The target is 3-deoxy-manno-octulosonate cytidylyltransferase from Aquifex aeolicus, an enzyme that activates the sugar Kdo for lipopolysaccharide synthesis. The site spans several helices and adjoining loops, mixing nonpolar side chains with charged residues and exposed backbone.

Target sequence: MRRAVIIPARLGSTRLKEKPLKNLLGKPLIRWVVEGLVKTGERVILATDSERVKEVVEDLCEVFLTPSDLPSGSDRVLYVVRDLDVDLIINYQGDEPFVYEEDIKLIFRELEKGERVVTLARKDKEAYERPEDVKVVLDREGYALYFSRSPIPYFRKNDTFYPLKHVGIYGFRKETLMEFGAMPPSKLEQIEGLEQLRLLENGIKIKVLITENYYHGVDTEEDLKIVEEKLKNL

The binder is a 116-residue nanobody (VHH) with this starting sequence: QLQLVESGGGLVQAGGSMRLSCAASGSISGLGMGWHRQAPGKQRELVAAILFDVTLYDDSVKGRFTISRDNTKNTVYLQMNSLKVEDTAVYYCARYGLGGGGLAYWGQGTQVTVSS

A model of the two together, with the target as the first chain:
Amino acid sequence: MRRAVIIPARLGSTRLKEKPLKNLLGKPLIRWVVEGLVKTGERVILATDSERVKEVVEDLCEVFLTPSDLPSGSDRVLYVVRDLDVDLIINYQGDEPFVYEEDIKLIFRELEKGERVVTLARKDKEAYERPEDVKVVLDREGYALYFSRSPIPYFRKNDTFYPLKHVGIYGFRKETLMEFGAMPPSKLEQIEGLEQLRLLENGIKIKVLITENYYHGVDTEEDLKIVEEKLKNL
Amino acid sequence: QLQLVESGGGLVQAGGSMRLSCAASGSISGLGMGWHRQAPGKQRELVAAILFDVTLYDDSVKGRFTISRDNTKNTVYLQMNSLKVEDTAVYYCARYGLGGGGLAYWGQGTQVTVSS
């Protein structure tokens, strides 16, 4: 099956001005992400609205310029995928500088086996009470029962598997991603602010793989400091 | 800001046809678009949605309604055939996005009234 890893990267600011271009140990954030993904041997595509972001990585990967007014990174991936001759994709966040070949390959392997949507989670006790962190609970076959910013599950007894922090890297079959983009927003999606709940509310299962690998997305100045310290210790 | 303006509503007899249009002030290429309706005292419900060639329909309208789009005119259409009194509602055009907490842009709505 033909496949690609697609990295959405909008220049427009959120909490960090021009986040893809932020310096991380002497190198732009987006370049860490692209370098890591290229090393996996997978086809890597950057989707960006910015020539400045393109210039930083075009020596390493394919770059598609996308409209600046797309509402989200997932919409940016969807825009690119429409015209790609691929069966499987990974939507990889442009602000996640820690890349692990084993996790990328496992996601694609589950998609090749017939899974429609695959994502990651890791054990993380510190995420439990933090509303900025998404928690996930699973059935006995590893499919998501629910995602929430609230502390789930409730611990009547101690446990060594939970809590699980969602890692927002997604594998899709192309046709499933297209269906997802056609669906209207769902009620729980709007309440939680979590796009993946649209899939669950429409009966599309999400396979969740448990990773031991460290992930830390960059959204704030504090995240930059944390990530720099971690990268220095590699 | 994106604006969505519906037109084409009005009064029609049961069994008749009507076409709604939704003009967008900006590009709709690559974005999910849809029609929703709200009858008096009821919640707004999906009628039809479209992304590229992918269409979704509520079961109550399948085979009677057709959603389409013209990206060069930034316009989405709803062709409504074999109309029933139960189709009476305010029809809203929407543009969806993935992410962002499920935010959608809505038009002002156009009234469709089906009389027996």

Numbering is sequential along each chain and follows no antibody scheme. All structures and effects on binding are computational judgments of a modelled interface, not measurements. Each candidate is made from the running best, initially the starting design.

Candidate 1, Gly101Asn in CDR3, is called neutral for predicted binding. The glycine only grazes target Glu189, Gln190 and Gly193, and asparagine merely grazes the last two. Nearby backbone hydrogen bonds rearrange, but the added amide finds no firm partner.

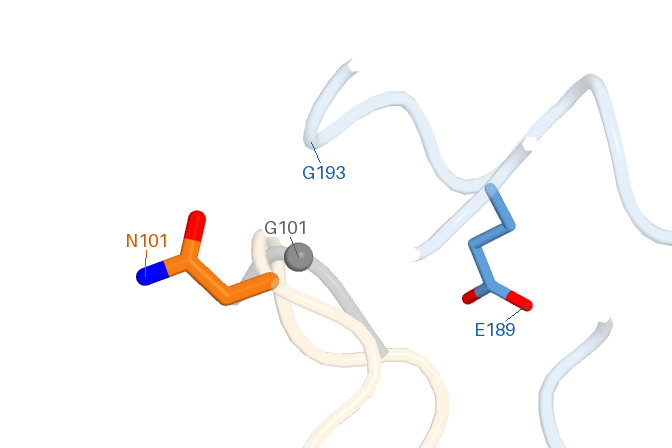
Gly101Asn near target Glu189 and Gly193, with the old residue in gray, the new in orange and target residues in blue. These views use one predicted model apiece and draw its polar contacts as dashes; some don't hold up in repeat predictions, and the text doesn't count them.

With Leu51Ala in CDR2, candidate 2 is predicted to form a looser complex than the running best. Leucine lies against target Leu78, Met178, Gly181 and Ala182, whereas alanine reaches only Ala182. A methyl group is probably too small to cover this nonpolar patch.

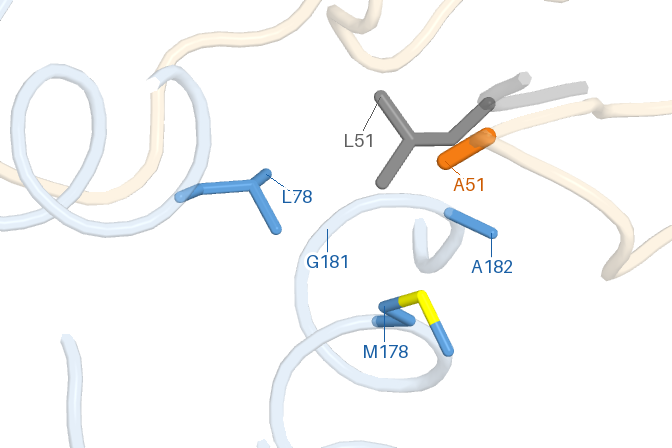
Leu51Ala with target Leu78, Met178, Gly181 and Ala182.

In candidate 3, Tyr96Trp in CDR3 pushes predicted binding sharply upward. Tyrosine rests on target Met183, Pro184 and Pro185. Tryptophan keeps these contacts, adds target Ala182 and hydrogen bonds to the backbone at Gly181 and Met183. The indole seems to suit this stretch by offering both a broad face and an NH donor. This becomes the running best.

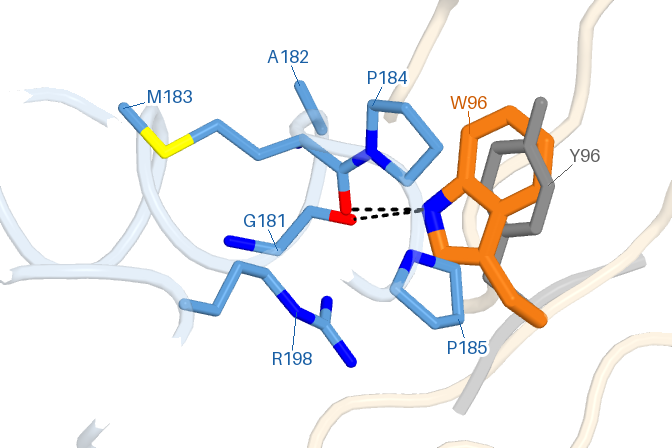
Tyr96Trp with target Gly181 through Pro185 and Arg198.

Applied to this binder as candidate 4, Phe52Tyr in CDR2 is predicted to be neutral. Both rings contact target Arg82 and Met178, although tyrosine gives up Leu78. The hydroxyl adds no hydrogen bond, and phenylalanine stays.

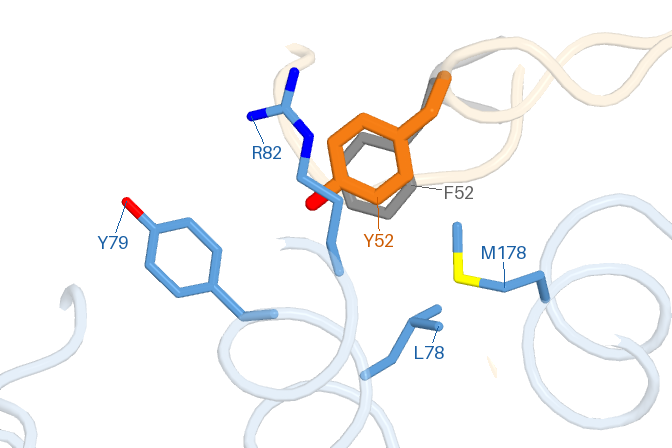
Phe52Tyr with target Leu78, Tyr79, Arg82 and Met178.

Candidate 5 is the CDR3 variant Gly102Glu, whose predicted binding is on par with the running best. Glycine skims target Pro185, Glu189 and Gln190, and glutamate makes no lasting contact, so its charge presumably goes unused. It is not kept.

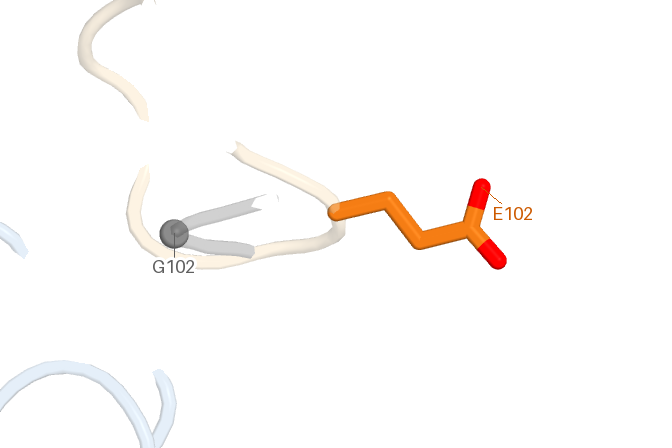
Gly102Glu, with the old binder overlaid on the new pose and no target residue near enough to draw.

Candidate 6, Gly30Asn/Leu51Arg, is called a gain for predicted binding. In CDR1, asparagine settles against target Tyr79, which glycine only brushed. Arginine retains leucine's contacts with target Leu78, Gly181 and Ala182, loses Met178, and adds a salt bridge to Asp75 and a hydrogen bond to the Gly181 backbone. Its long stem plausibly stands in for leucine while its tip reaches the acid, though neither mutation is tested alone. Both are carried forward.

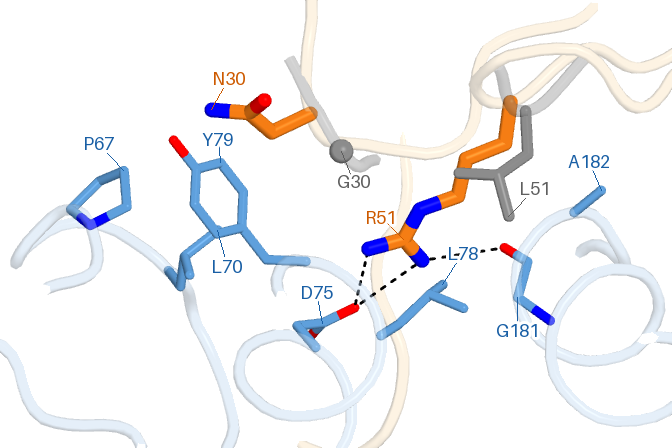
Gly30Asn/Leu51Arg with target Asp75, Leu78, Tyr79, Gly181 and Ala182.

The complex bearing Asn30Phe/Arg51Ala/Gly99Ser, candidate 7, is expected to be far looser than that of the running best. Phenylalanine adds target Leu70 to the Tyr79 contact, but alanine keeps only Ala182 of arginine's partners. In CDR3, serine loses glycine's backbone hydrogen bond to target Glu195. Shortening binder position 51 is a likely contributor, given candidate 2.

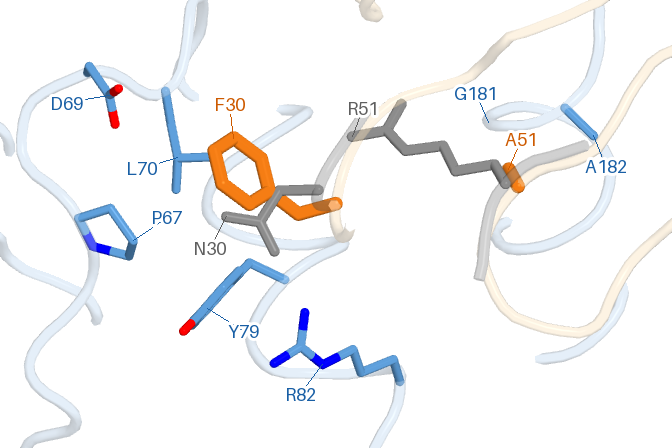
Asn30Phe and Arg51Ala with target Leu70, Tyr79, Gly181 and Ala182.

In candidate 8, Arg51Gln/Leu56Phe/Gly102His drives predicted binding steeply downward. Glutamine stays on target Gly181 and Ala182 but loses Leu78 and the Asp75 salt bridge. Phenylalanine in CDR2 covers target Ala182 and Met183 as leucine did. Histidine trades a backbone hydrogen bond to target Gln190 for contact with Pro71. Losing arginine's reach may matter, but the three effects cannot be separated.

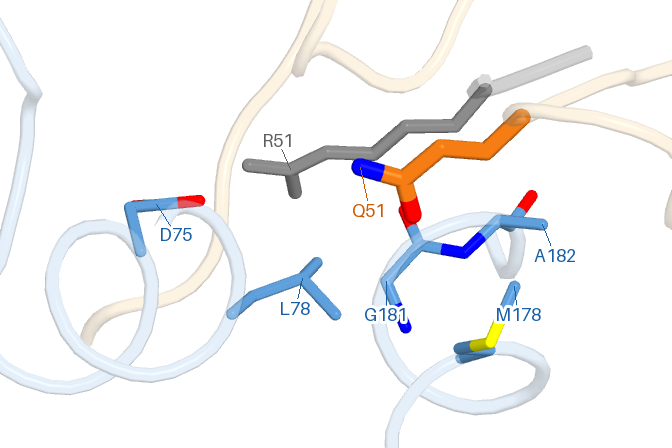
Arg51Gln with target Asp75, Leu78, Met178, Gly181 and Ala182.

Introduced as candidate 9, Phe52Tyr/Gly99Ser is predicted to be neutral for binding. Tyrosine preserves the ring's contacts with target Leu78, Arg82 and Met178. Serine exchanges the hydrogen bond to target Glu195 for one to the Pro71 backbone and lies against Pro71 and Ser72. The changes appear to balance, and the running best stands.

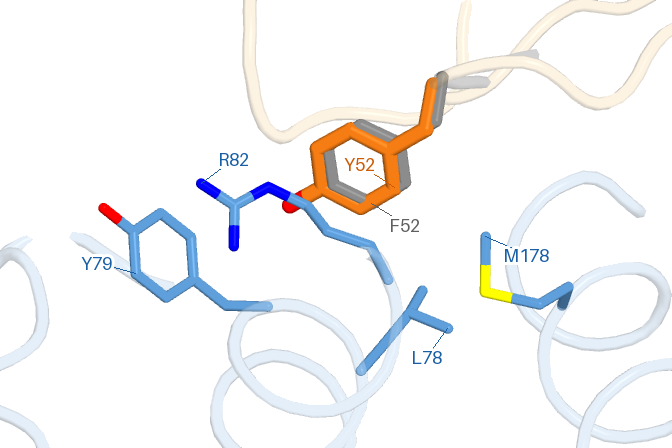
Phe52Tyr beside target Leu78, Tyr79, Arg82 and Met178.

Candidate 10 is the Asn30Gly/Arg51Asn/Phe52Tyr variant, and its computed binding is weaker than that of the running best. Glycine lets go of target Tyr79. Asparagine still hydrogen bonds to the target's Gly181 backbone but reaches neither Asp75 nor Leu78. Since tyrosine keeps phenylalanine's contacts, the two shortened residues are the likelier causes.

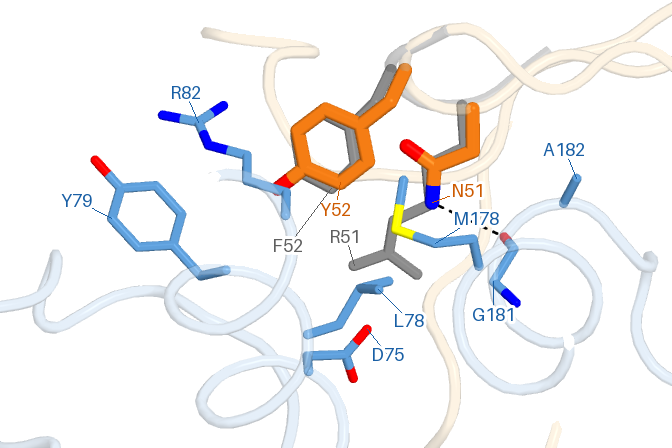
Arg51Asn and Phe52Tyr with target Asp75, Leu78, Arg82, Met178 and Gly181.

Candidate 11, Phe52Tyr/Gly99Ser/Gly100Pro, is called a slight gain for predicted binding. Tyrosine keeps the same partners, while serine loses the hydrogen bond to target Glu195 and makes only glancing contacts. Proline brushes target Ser72, where glycine had no stable contact. Comparison with candidate 9 points to the proline, which may stiffen the glycine-rich CDR3, since the contacts do not explain the gain. All three mutations enter the running best.

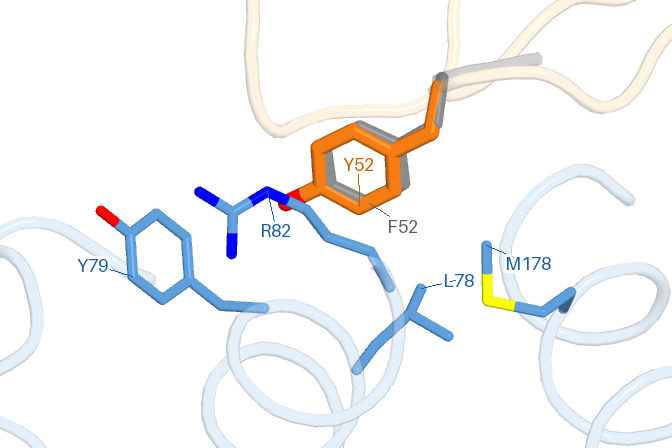
Phe52Tyr among target Leu78, Tyr79, Arg82 and Met178.

With Leu56Tyr, candidate 12 is expected to form a looser complex than the running best. Leucine sits on target Ala182 and Met183, but tyrosine holds no steady contact. The longer, polar-tipped ring apparently fits poorly, and a new salt bridge from binder Asp53 to target Arg82 does not compensate.

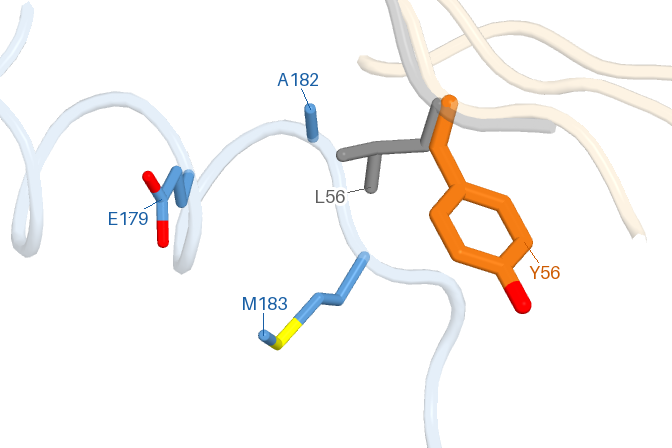
Leu56Tyr with target Glu179, Ala182 and Met183.

In candidate 13, the reversion Trp96Tyr pushes predicted binding downward. Tyrosine still covers target Met183 through Pro185 and hydrogen bonds to the Ala182 backbone. It lacks tryptophan's packing against Ala182 and its hydrogen bond to Met183, supporting the inference that the indole fits this stretch more fully.

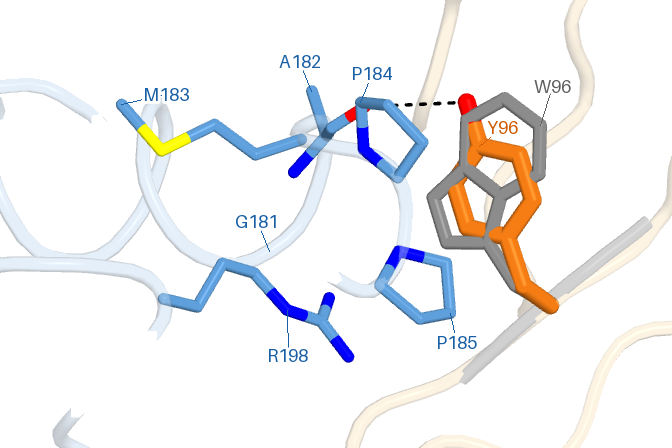
Trp96Tyr with target Gly181 through Pro185 and Arg198.

Applied to CDR3 in candidate 14, Leu98Gly is predicted to be detrimental to binding. Leucine nestles among target Ser74, Asp75, Phe180 and Gly181 while its backbone hydrogen bonds to Ser72 and Asp75. Glycine merely skims target Pro71. Binder Gly97 and Gly102 also lose their hydrogen bonds, suggesting that the leucine anchors the surrounding loop.

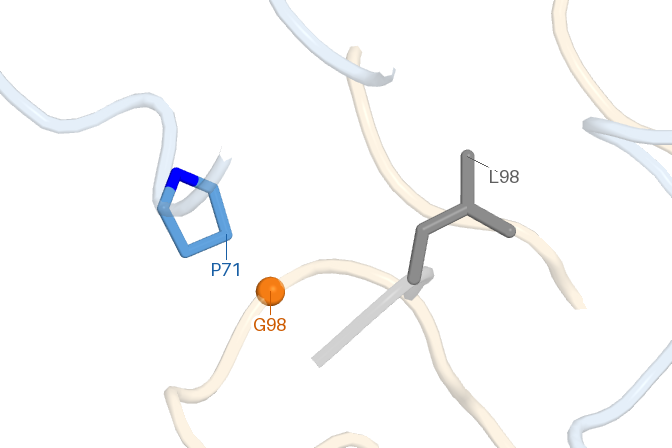
Leu98Gly near target Pro71, with the old binder overlaid on the new pose.

Candidate 15 is the Asn30Tyr/Ser99Asp variant, whose modelled binding roughly matches that of the running best. Tyrosine adds target Pro67 to asparagine's contacts with Leu70 and Tyr79. Aspartate presses more firmly than serine on target Pro71 but brings a negative charge near Asp75. Repulsion may offset the extra packing, and neither mutation is kept.

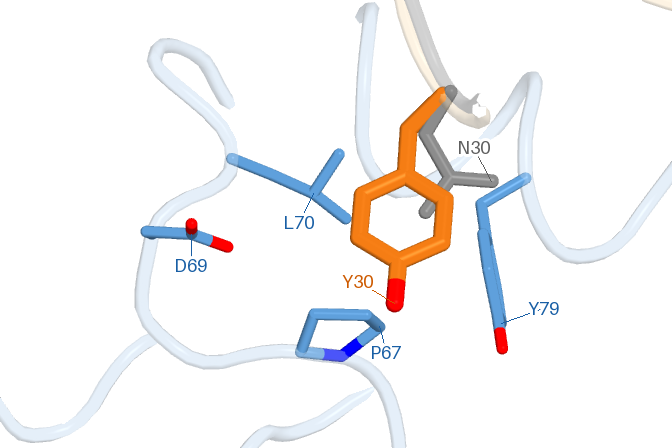
Asn30Tyr with target Pro67, Asp69, Leu70 and Tyr79.

Candidate 16, Leu31Lys/Trp96Ile, is called a large loss for predicted binding. In CDR1, lysine replaces leucine's contact on target Pro71 with a salt bridge to Asp69. Isoleucine retains only target Pro184 and Pro185, losing the packing and hydrogen bonds at Ala182 and Met183. Candidate 13 makes removal of the indole a probable cause, though lysine may contribute.

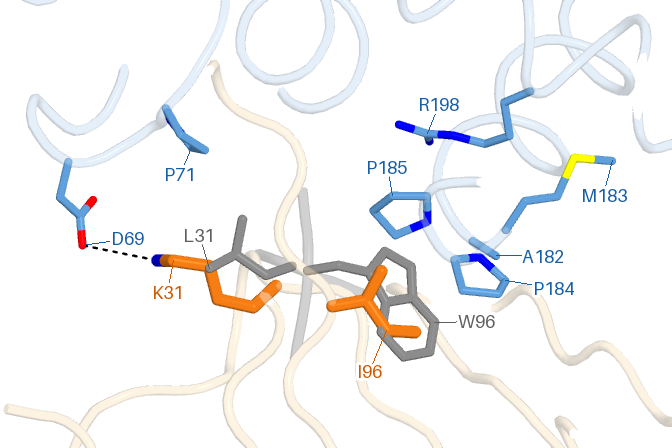
Leu31Lys/Trp96Ile with target Asp69, Pro71 and Ala182 through Pro185.

The complex bearing Asn30Trp/Gly97Tyr, candidate 17, is predicted to be looser than that of the running best. Tryptophan extends asparagine's contacts to target Pro67. Tyrosine in CDR3 keeps glycine's backbone hydrogen bond to target Arg198 and adds packing on Pro71 and Asp75. However, binder Leu31 loses target Pro71, and binder Leu98 loses its hydrogen bond to target Ser72. The added bulk may displace useful neighbours.

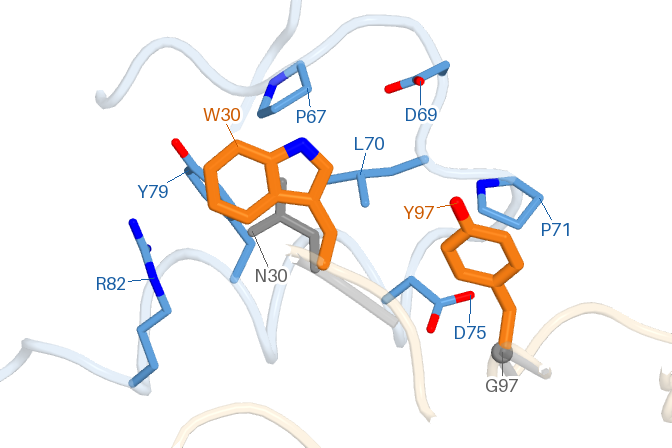
Asn30Trp/Gly97Tyr with target Pro67, Leu70, Pro71, Asp75 and Tyr79.

In candidate 18, Arg51Leu/Leu56Ile/Leu103Val nudges predicted binding slightly downward. Leucine keeps arginine's packing on target Leu78, Gly181 and Ala182 without the salt bridge or hydrogen bond. Isoleucine preserves the contacts with target Ala182 and Met183, and valine in CDR3 grazes Pro185 as its predecessor did. The small loss suggests that nonpolar reach supplies much of arginine's value.

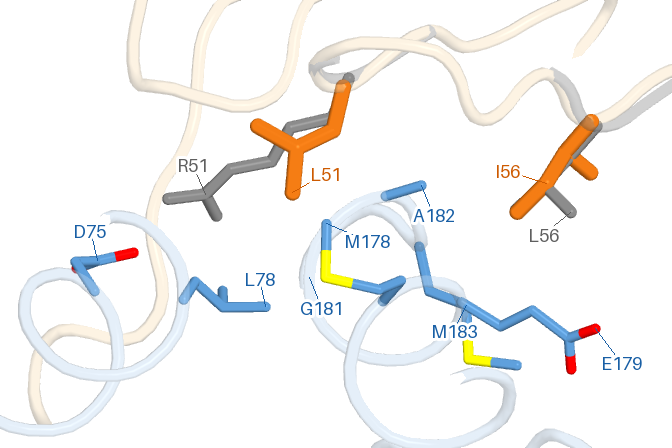
Arg51Leu and Leu56Ile with target Asp75, Leu78 and Gly181 through Met183.

The best design overall is candidate 11, which carries Gly30Asn/Leu51Arg/Phe52Tyr/Tyr96Trp/Gly99Ser/Gly100Pro. Its interface is modelled with confidence, and its predicted binding is far better than that of the starting design.

Final sequence: QLQLVESGGGLVQAGGSMRLSCAASGSISNLGMGWHRQAPGKQRELVAAIRYDVTLYDDSVKGRFTISRDNTKNTVYLQMNSLKVEDTAVYYCARWGLSPGGLAYWGQGTQVTVSS

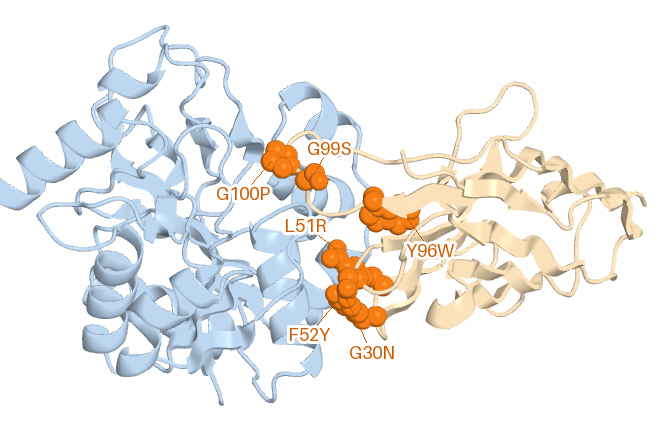
The whole final complex, with the target in pale blue, the binder in pale orange and side chains that differ from the start as orange spheres.

Against this target, the predictions favor an interface carried by binder positions 96, 98 and 51. Position 96 prefers tryptophan, which covers target Ala182 through Pro185 and hydrogen bonds to the backbone there. Leucine at 98 fills the space by target Ser74 and Phe180 and appears to hold CDR3 in place. Position 51 calls for a side chain long enough to reach target Leu78, with arginine also able to pair with Asp75.

In supporting roles on the binder, the predictions favor leucine over tyrosine at 56, accept phenylalanine or tyrosine at 52, and slightly favor proline at 100 in the combination tested. They disfavor smaller residues at 96 and 98 and short ones at 51. The polar substitutions tried alone at 101 and 102 bring no predicted benefit, and large rings placed together at 30 and 97 weaken predicted binding despite their added contacts.